# A helical minibinder against a bacterial ABM domain-containing protein

Target: MVTKGLYVAFEAKPGLEGAVADFLKAGLSIVNKERDTTAWFALEMGPAKFGIFDVFEKEDGRDFHLNGDLAKLLFSRADELFSSPPVVQKLDVIASKLP

Starting binder: SEIENMSREELEELLEQVKKEYKGYKLFREIMKEIFEELLEDADDEEERKELEEARKQIRKEIKEKLVALEEQIKKLEKALQ

Predicted starting complex, target first:
Amino acid sequence: MVTKGLYVAFEAKPGLEGAVADFLKAGLSIVNKERDTTAWFALEMGPAKFGIFDVFEKEDGRDFHLNGDLAKLLFSRADELFSSPPVVQKLDVIASKLP
Amino acid sequence: SEIENMSREELEELLEQVKKEYKGYKLFREIMKEIFEELLEDADDEEERKELEEARKQIRKEIKEKLVALEEQIKKLEKALQ
Repeated sequence: MVTKGLYVAFEAKPGLEGAVADFLKAGLSIVNKERDTTAWFALEMGPAKFGIFDVFEKEDGRDFHLNGDLAKLLFSRADELFSSPPVVQKLDVIASKLP
Repeated sequence: SEIENMSREELEELLEQVKKEYKGYKLFREIMKEIFEELLEDADDEEERKELEEARKQIRKEIKEKLVALEEQIKKLEKALQ
């Protein structure tokens, strides 16, 4: 049962929309190795606007994901990729349905 | 075909946009290289290592194909602006 969520929103710099989308698609191969990330979604939310929504059974799994290689590289290169700093929201899951 | 119908101002704007995209994919290539180096260092399972290497190979191929296409587009646009 998932109890914790994470939502990250960001906007790609002009001209980088395709590269950011492809970076997110490539992120799936990486996150598939994270046993404690129960579900992960890369989202297009409009022109140049993207998000990641993911859920975890426990806070430890969310902390591991936030300190993982994908998150570290994303935030360390944010100034090169995004029009503004990514917005990060830690969430409590109050209801869920998963397969 | 669309190049031949574009004004000089339109060609210059497109060239600038394609150059930004090219730089973006070069940055993407650097980031993916760093990520896979860390993932492969941390992999303990032979099956996991093989899966990561195959994913890396596929991603490298896709990035290379995109970079080649963008280089060709840049060359065509630069020639049109000469």

All structures and effects described here were computed from predicted models of the interface, and none was measured.

## The rim of the interface

The first step was K20N, where the binder's first helix grazed target Pro14, Gly15 and Leu16. It was predicted to be neutral. Asparagine brushed the same residues just as lightly, and the starting design remained the baseline.

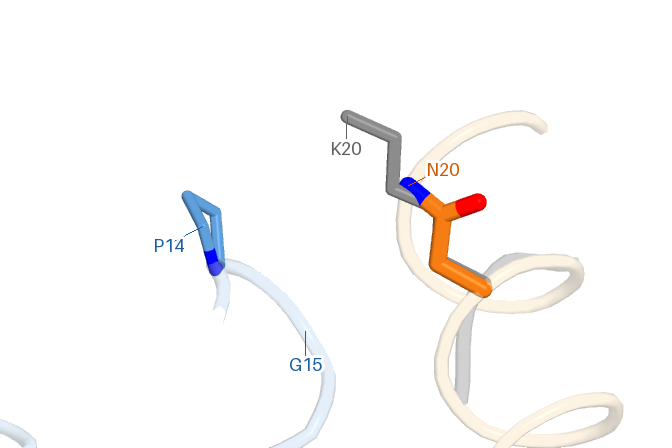
K20N near target Pro14 and Gly15, with the old side chain gray, the new one orange and the target blue. In every panel, a dashed line is a polar contact in that particular model; the discussion ignores those that don't recur across predictions.

E38N removed a binder carboxylate lying against the like-charged target Asp69. The modelled interaction held steady, so the mutation was not kept. Asparagine still packed there, and relieving the repulsion was apparently not enough by itself.

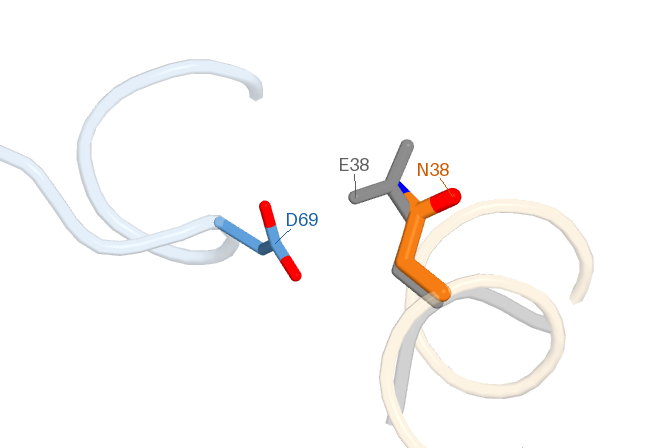
E38N beside target Asp69.

E30Q, E34M and E51D altered three binder salt bridges, the first two to target Arg77 and the third to target Lys33. The trio was predicted to be strongly deleterious. No reliable pose emerged, perhaps because two charges were erased and the third drawn back.

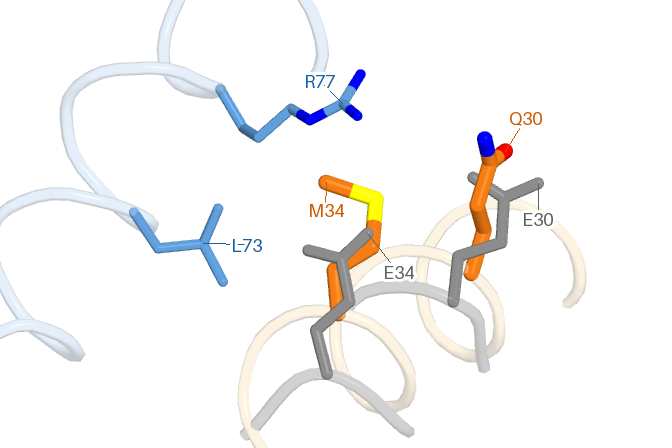
E34M and E30Q with target Leu73 and Arg77.

Next, E38N returned with L27I, at a leucine resting on target Glu80 and Leu81, and E48N, at a glutamate against target Lys33. The modelled interaction got stronger, making this the baseline. Binder Ile27 additionally reached target Arg77, while the asparagines hydrogen-bonded to target Asp69 and Lys33. These gains may together have outweighed the loss of binder Glu34's salt bridge.

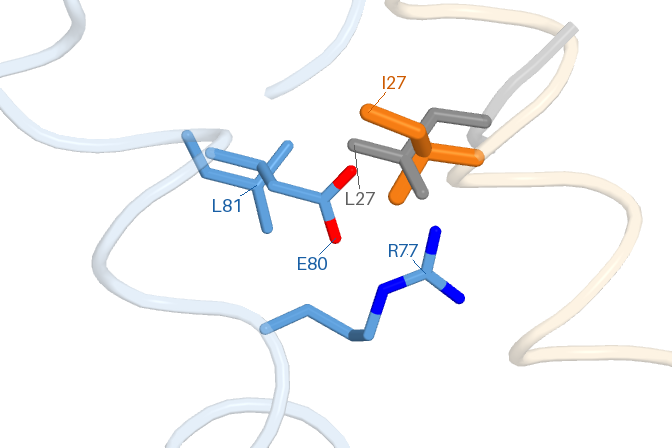
L27I among target Arg77, Glu80 and Leu81.

## The central face and the neighbouring loop

Q17L, Y25M and I35D followed. Binder Gln17 had skimmed target Gly15, Tyr25 had hydrogen-bonded to target Gly18 and Asp22, and Ile35 had packed on target Ile30, Leu70 and Leu73. The prediction was severely deleterious, with no dependable placement. Methionine lacks tyrosine's hydroxyl, and aspartate probably suited that greasy patch poorly.

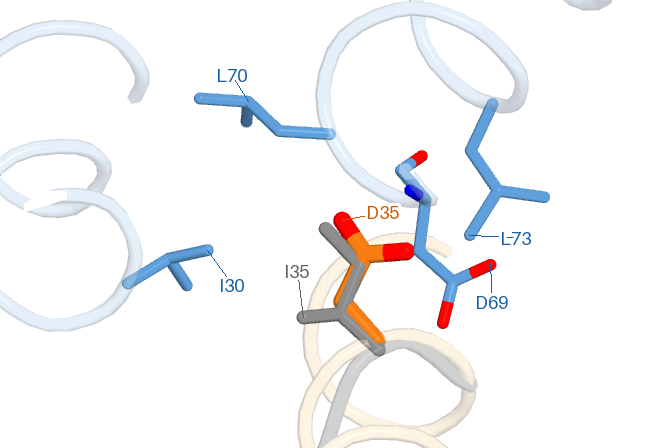
I35D overlaid on the baseline pose, with target Ile30, Asp69, Leu70 and Leu73.

I31R, N38T and E51D changed the binder's packing on target Phe23 and Arg77, its hydrogen bond to Asp69 and its salt bridge to Lys33. The modelled interaction became far weaker. The pose was uncertain, but a positive charge between an aromatic ring and another arginine is a plausible culprit.

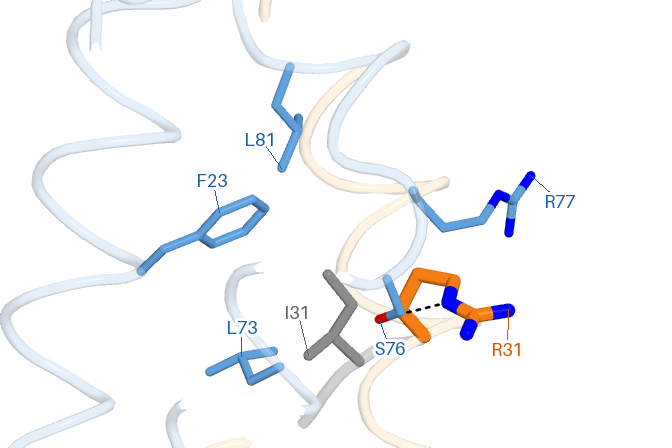
I31R near target Phe23, Leu73, Arg77 and Leu81.

K20R revisited the binder lysine that skirted the target's Pro14 loop. It was predicted to be beneficial and joined the baseline. Arginine hydrogen-bonded to the backbone of target Pro14, probably because it combines more reach than asparagine with more donor groups than lysine.

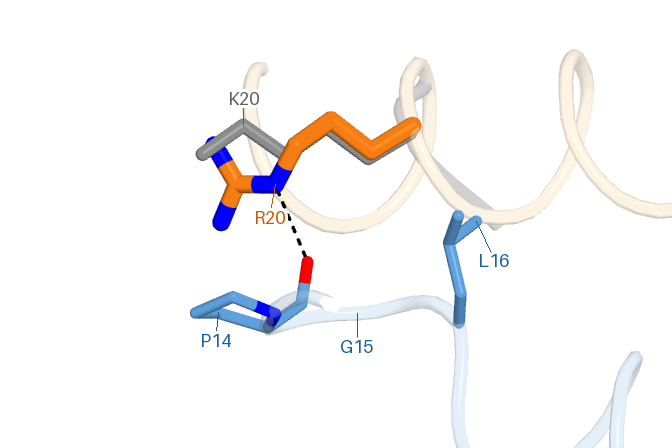
K20R beside target Pro14, Gly15 and Leu16.

In E21M, E30K and I59L, the old binder residues had respectively grazed target Gly15 and Leu16, paired with Arg77 and packed on Ala26. A much weaker modelled interaction resulted. Binder Met21 and Leu59 touched much the same surface, but Lys30 found no steady partner, making the charge reversal the likeliest cause.

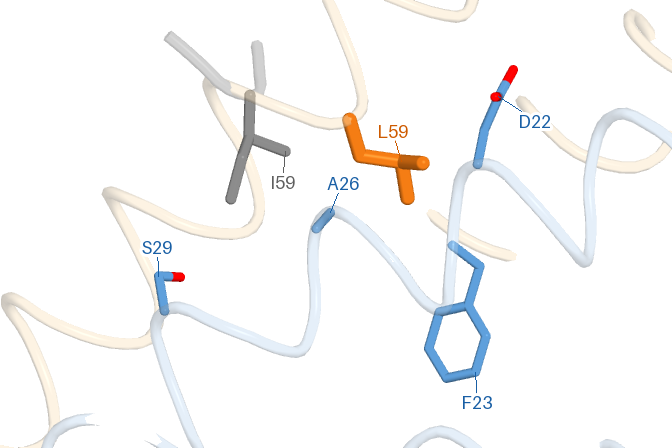
I59L facing target Asp22, Phe23, Ala26 and Ser29.

E21Q, K26E and E34Q involved a binder glutamate skimming the target's loop, a lysine without a steady partner and a glutamate on target Leu73. The set was predicted to be beneficial and was carried forward. Binder Gln21 still grazed the loop, Glu26 stayed unpartnered and Gln34 kept its packing, so the contacts do not explain the gain.

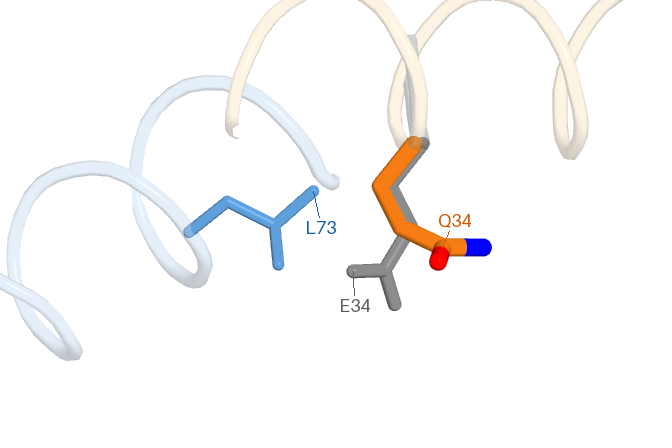
E34Q against target Leu73.

Then came Q17L, K23R and I35L. Binder Gln17 now had no steady contact, Lys23 brushed target Glu80, and Ile35 lay on target Ile30, Asp69, Leu70 and Leu73. The modelled interaction strengthened, and all three entered the baseline. Binder Leu17 grazed target Gly15 and Leu35 kept its predecessor's partners. Binder Arg23 formed a salt bridge with target Glu80, which may have offset its nearness to Arg77 and the loss of binder Asn38's hydrogen bond.

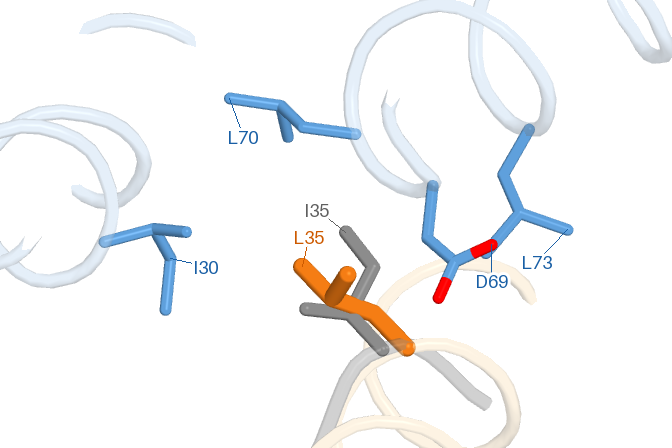
I35L among target Ile30, Asp69, Leu70 and Leu73.

## Around target Phe23, Ile30 and Lys33

M32E and L39D replaced binder side chains packed on target Phe23 and Ala26, and on Ile30, while E51L replaced a salt-bridge partner of target Lys33. This was predicted to be deleterious. Binder Glu32 and Leu51 made no steady contact. Binder Asp39 paired with target Lys33 but sat near Asp69, probably poor compensation for the lost packing.

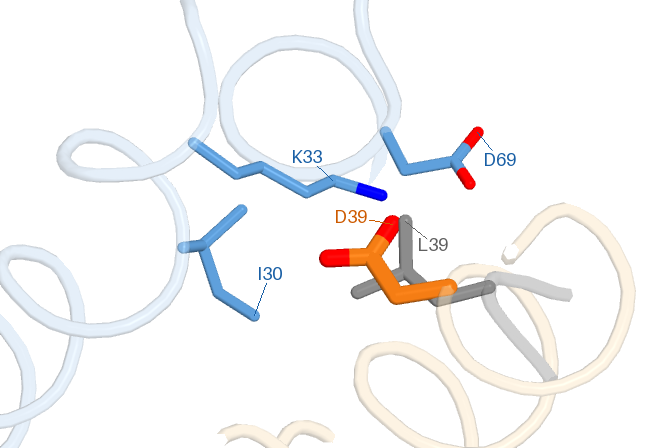
L39D with target Ile30, Lys33 and Asp69.

G24W, I31Q and N38K altered a binder glycine near target Leu16 and Ala19, the isoleucine on Phe23 and Arg77, and the asparagine on Asp69. The modelled interaction weakened sharply. Binder Trp24 packed broadly, Gln31 hydrogen-bonded to target Arg77 and Lys38 paired with target Asp69. However, position 31 left target Phe23, and binder Arg20 and Arg23 lost their polar links, suggesting that the new contacts displaced better ones.

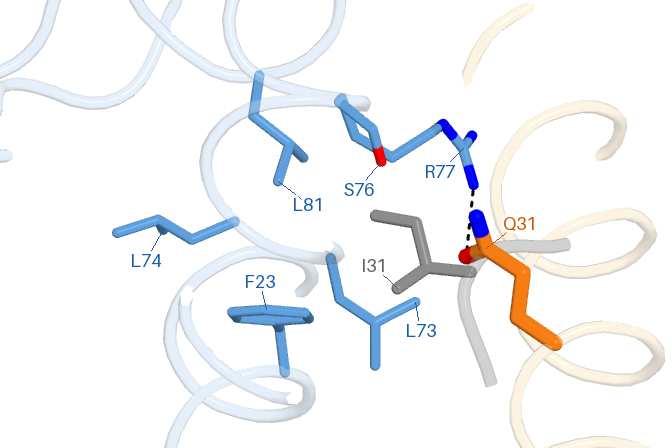
I31Q near target Phe23, Leu73, Arg77 and Leu81.

I27K, E51Y and L52K took binder Ile27 off target Arg77, Glu80 and Leu81, and replaced two residues engaging target Lys33. The predicted effect was heavily deleterious. The lysines paired with target Glu80 and Asp69, and the tyrosine bonded to target Ile30's backbone. Yet the binder shifted and lost its hydrogen bond to target Pro14, so these contacts seemingly came at the expense of the earlier fit.

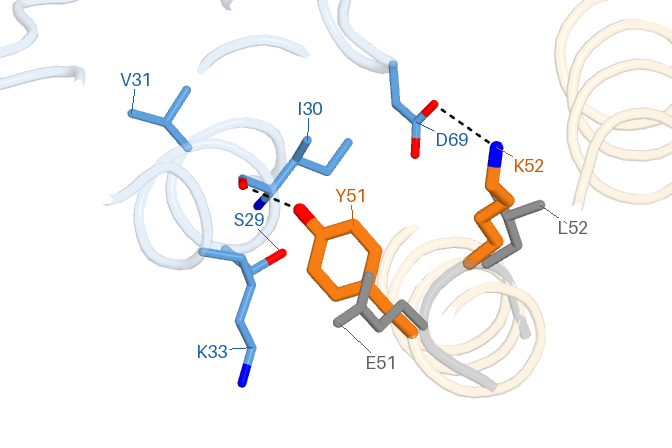
E51Y and L52K in an overlay of both binders, near target Ile30, Lys33 and Asp69.

Y25R, I31F and N48S changed the binder's contacts with target Gly18, Ala19 and Asp22, with Phe23 and Arg77, and with Lys33. Here the modelled interaction was far weaker. Binder Arg25 made only a salt bridge to target Asp22, and Ser48 lost contact. Binder Phe31 touched more residues, but its bulk may have disturbed Phe28 and Met32, which each lost a target partner.

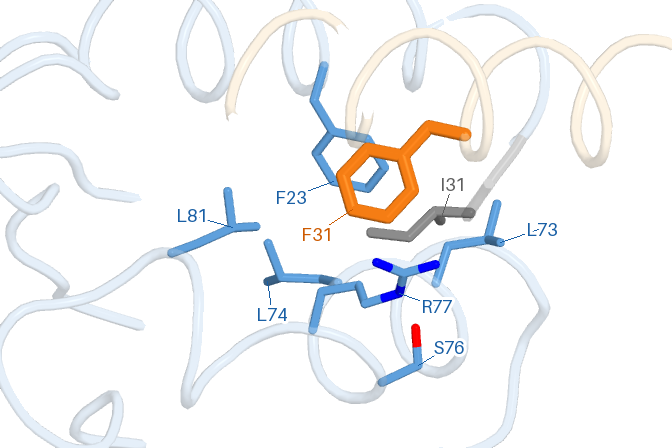
I31F among target Phe23, Leu73, Arg77 and Leu81.

## The outer surface and the first helix

K33I, K61D and K79A replaced three binder lysines with no steady target contact. They were predicted to be neutral and were not retained. The replacements were equally unengaged, which probably explains the indifference.

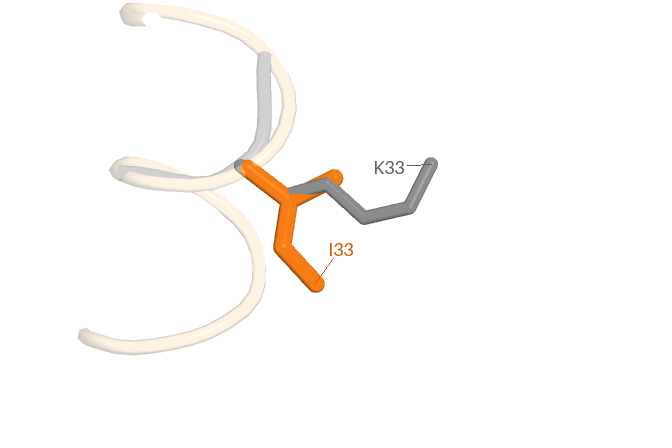
K33I on the binder, with no target residue close enough to show.

Y25R, at the tyrosine bonded to target Gly18 and Asp22, was next combined with I31P, at the Phe23 contact, and F36M, at a ring resting on target Ile30. This set was predicted to be markedly deleterious. Binder Arg25 paired with target Asp22 but lost the backbone bond, Pro31 touched only target Leu73, and Met36 scarcely reached Ile30. Proline may also have distorted the helix.

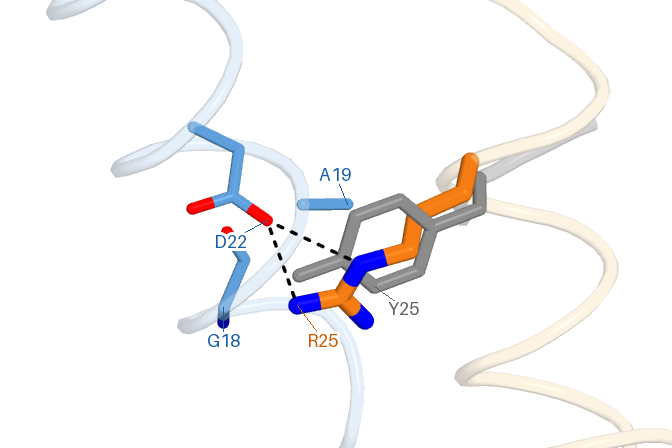
Y25R beside target Gly18, Ala19 and Asp22.

R20K, G24R and M32Y changed the binder's bond to target Pro14, the glycine near Leu16 and Ala19, and the methionine on Phe23 and Ala26. The modelled interaction got much weaker, and no trustworthy pose was found. Besides reversing an earlier gain, the step added bulk that may have crowded the interface.

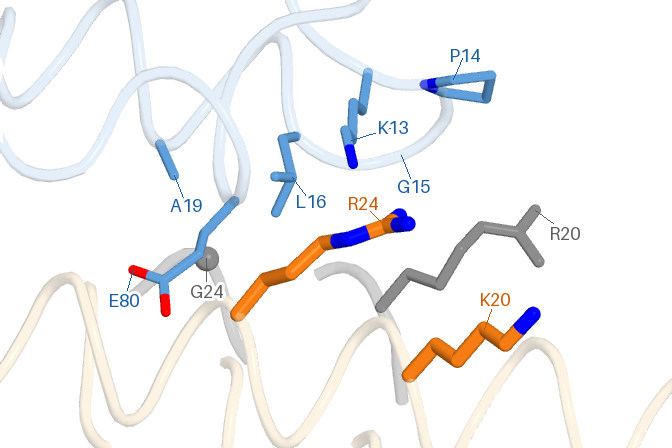
G24R and R20K near target Pro14, Gly15, Leu16 and Ala19.

I27Y, Q34S and I59R replaced binder residues packed on target Arg77, Glu80 and Leu81, on Leu73, and on Ala26. The predicted outcome was strongly deleterious. Without a settled pose the cause was unclear, though larger side chains may have fitted poorly at both isoleucine sites.

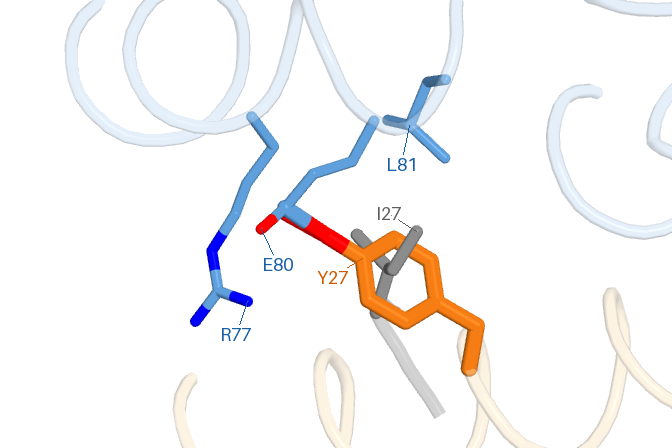
I27Y with target Arg77, Glu80 and Leu81.

## What this target wants

The best design carried Q17L, K20R, E21Q, K23R, K26E, L27I, E34Q, I35L, E38N and E48N. Its interface was confidently modelled, and its predicted interaction was far stronger than at the start.

Final binder: SEIENMSREELEELLELVKRQYRGYEIFREIMKQLFENLLEDADDEENRKELEEARKQIRKEIKEKLVALEEQIKKLEKALQ

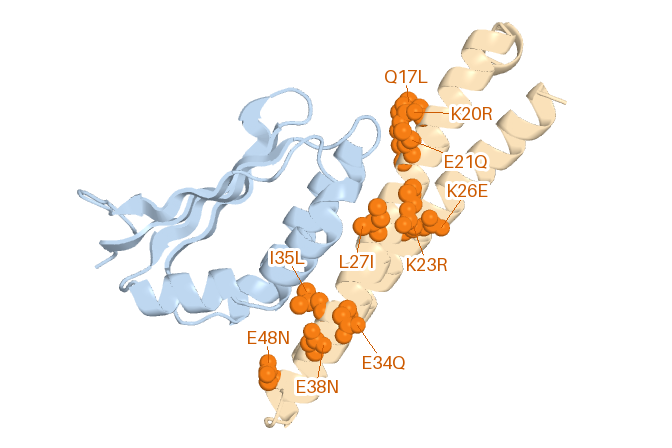
The final complex, with the target pale blue, the binder pale orange and mutated side chains as orange spheres.

The predictions favor a hydrophobic binder face. Binder Phe28, Ile31 and Met32 covered target Phe23, while Leu35, Phe36 and Leu39 met target Ile30. Binder Ile27 rested on target Leu81, and Ile59 on target Ala26.

Around that face, they favor well-placed polar groups: binder Arg20 for the target's Pro14 backbone, Tyr25 for Gly18 and Asp22, Arg23 for Glu80, Glu30 for Arg77, and Asn48 and Glu51 for Lys33. Neutral amides suited binder positions 34 and 38. Among the gains, only K20R was tested alone.

The models argue against putting charge or proline into the hydrophobic face, enlarging binder Gly24, or replacing binder Tyr25, Glu30 or Ile31, although all that evidence came from combined mutations. New salt bridges repeatedly failed to rescue designs that gave up established packing.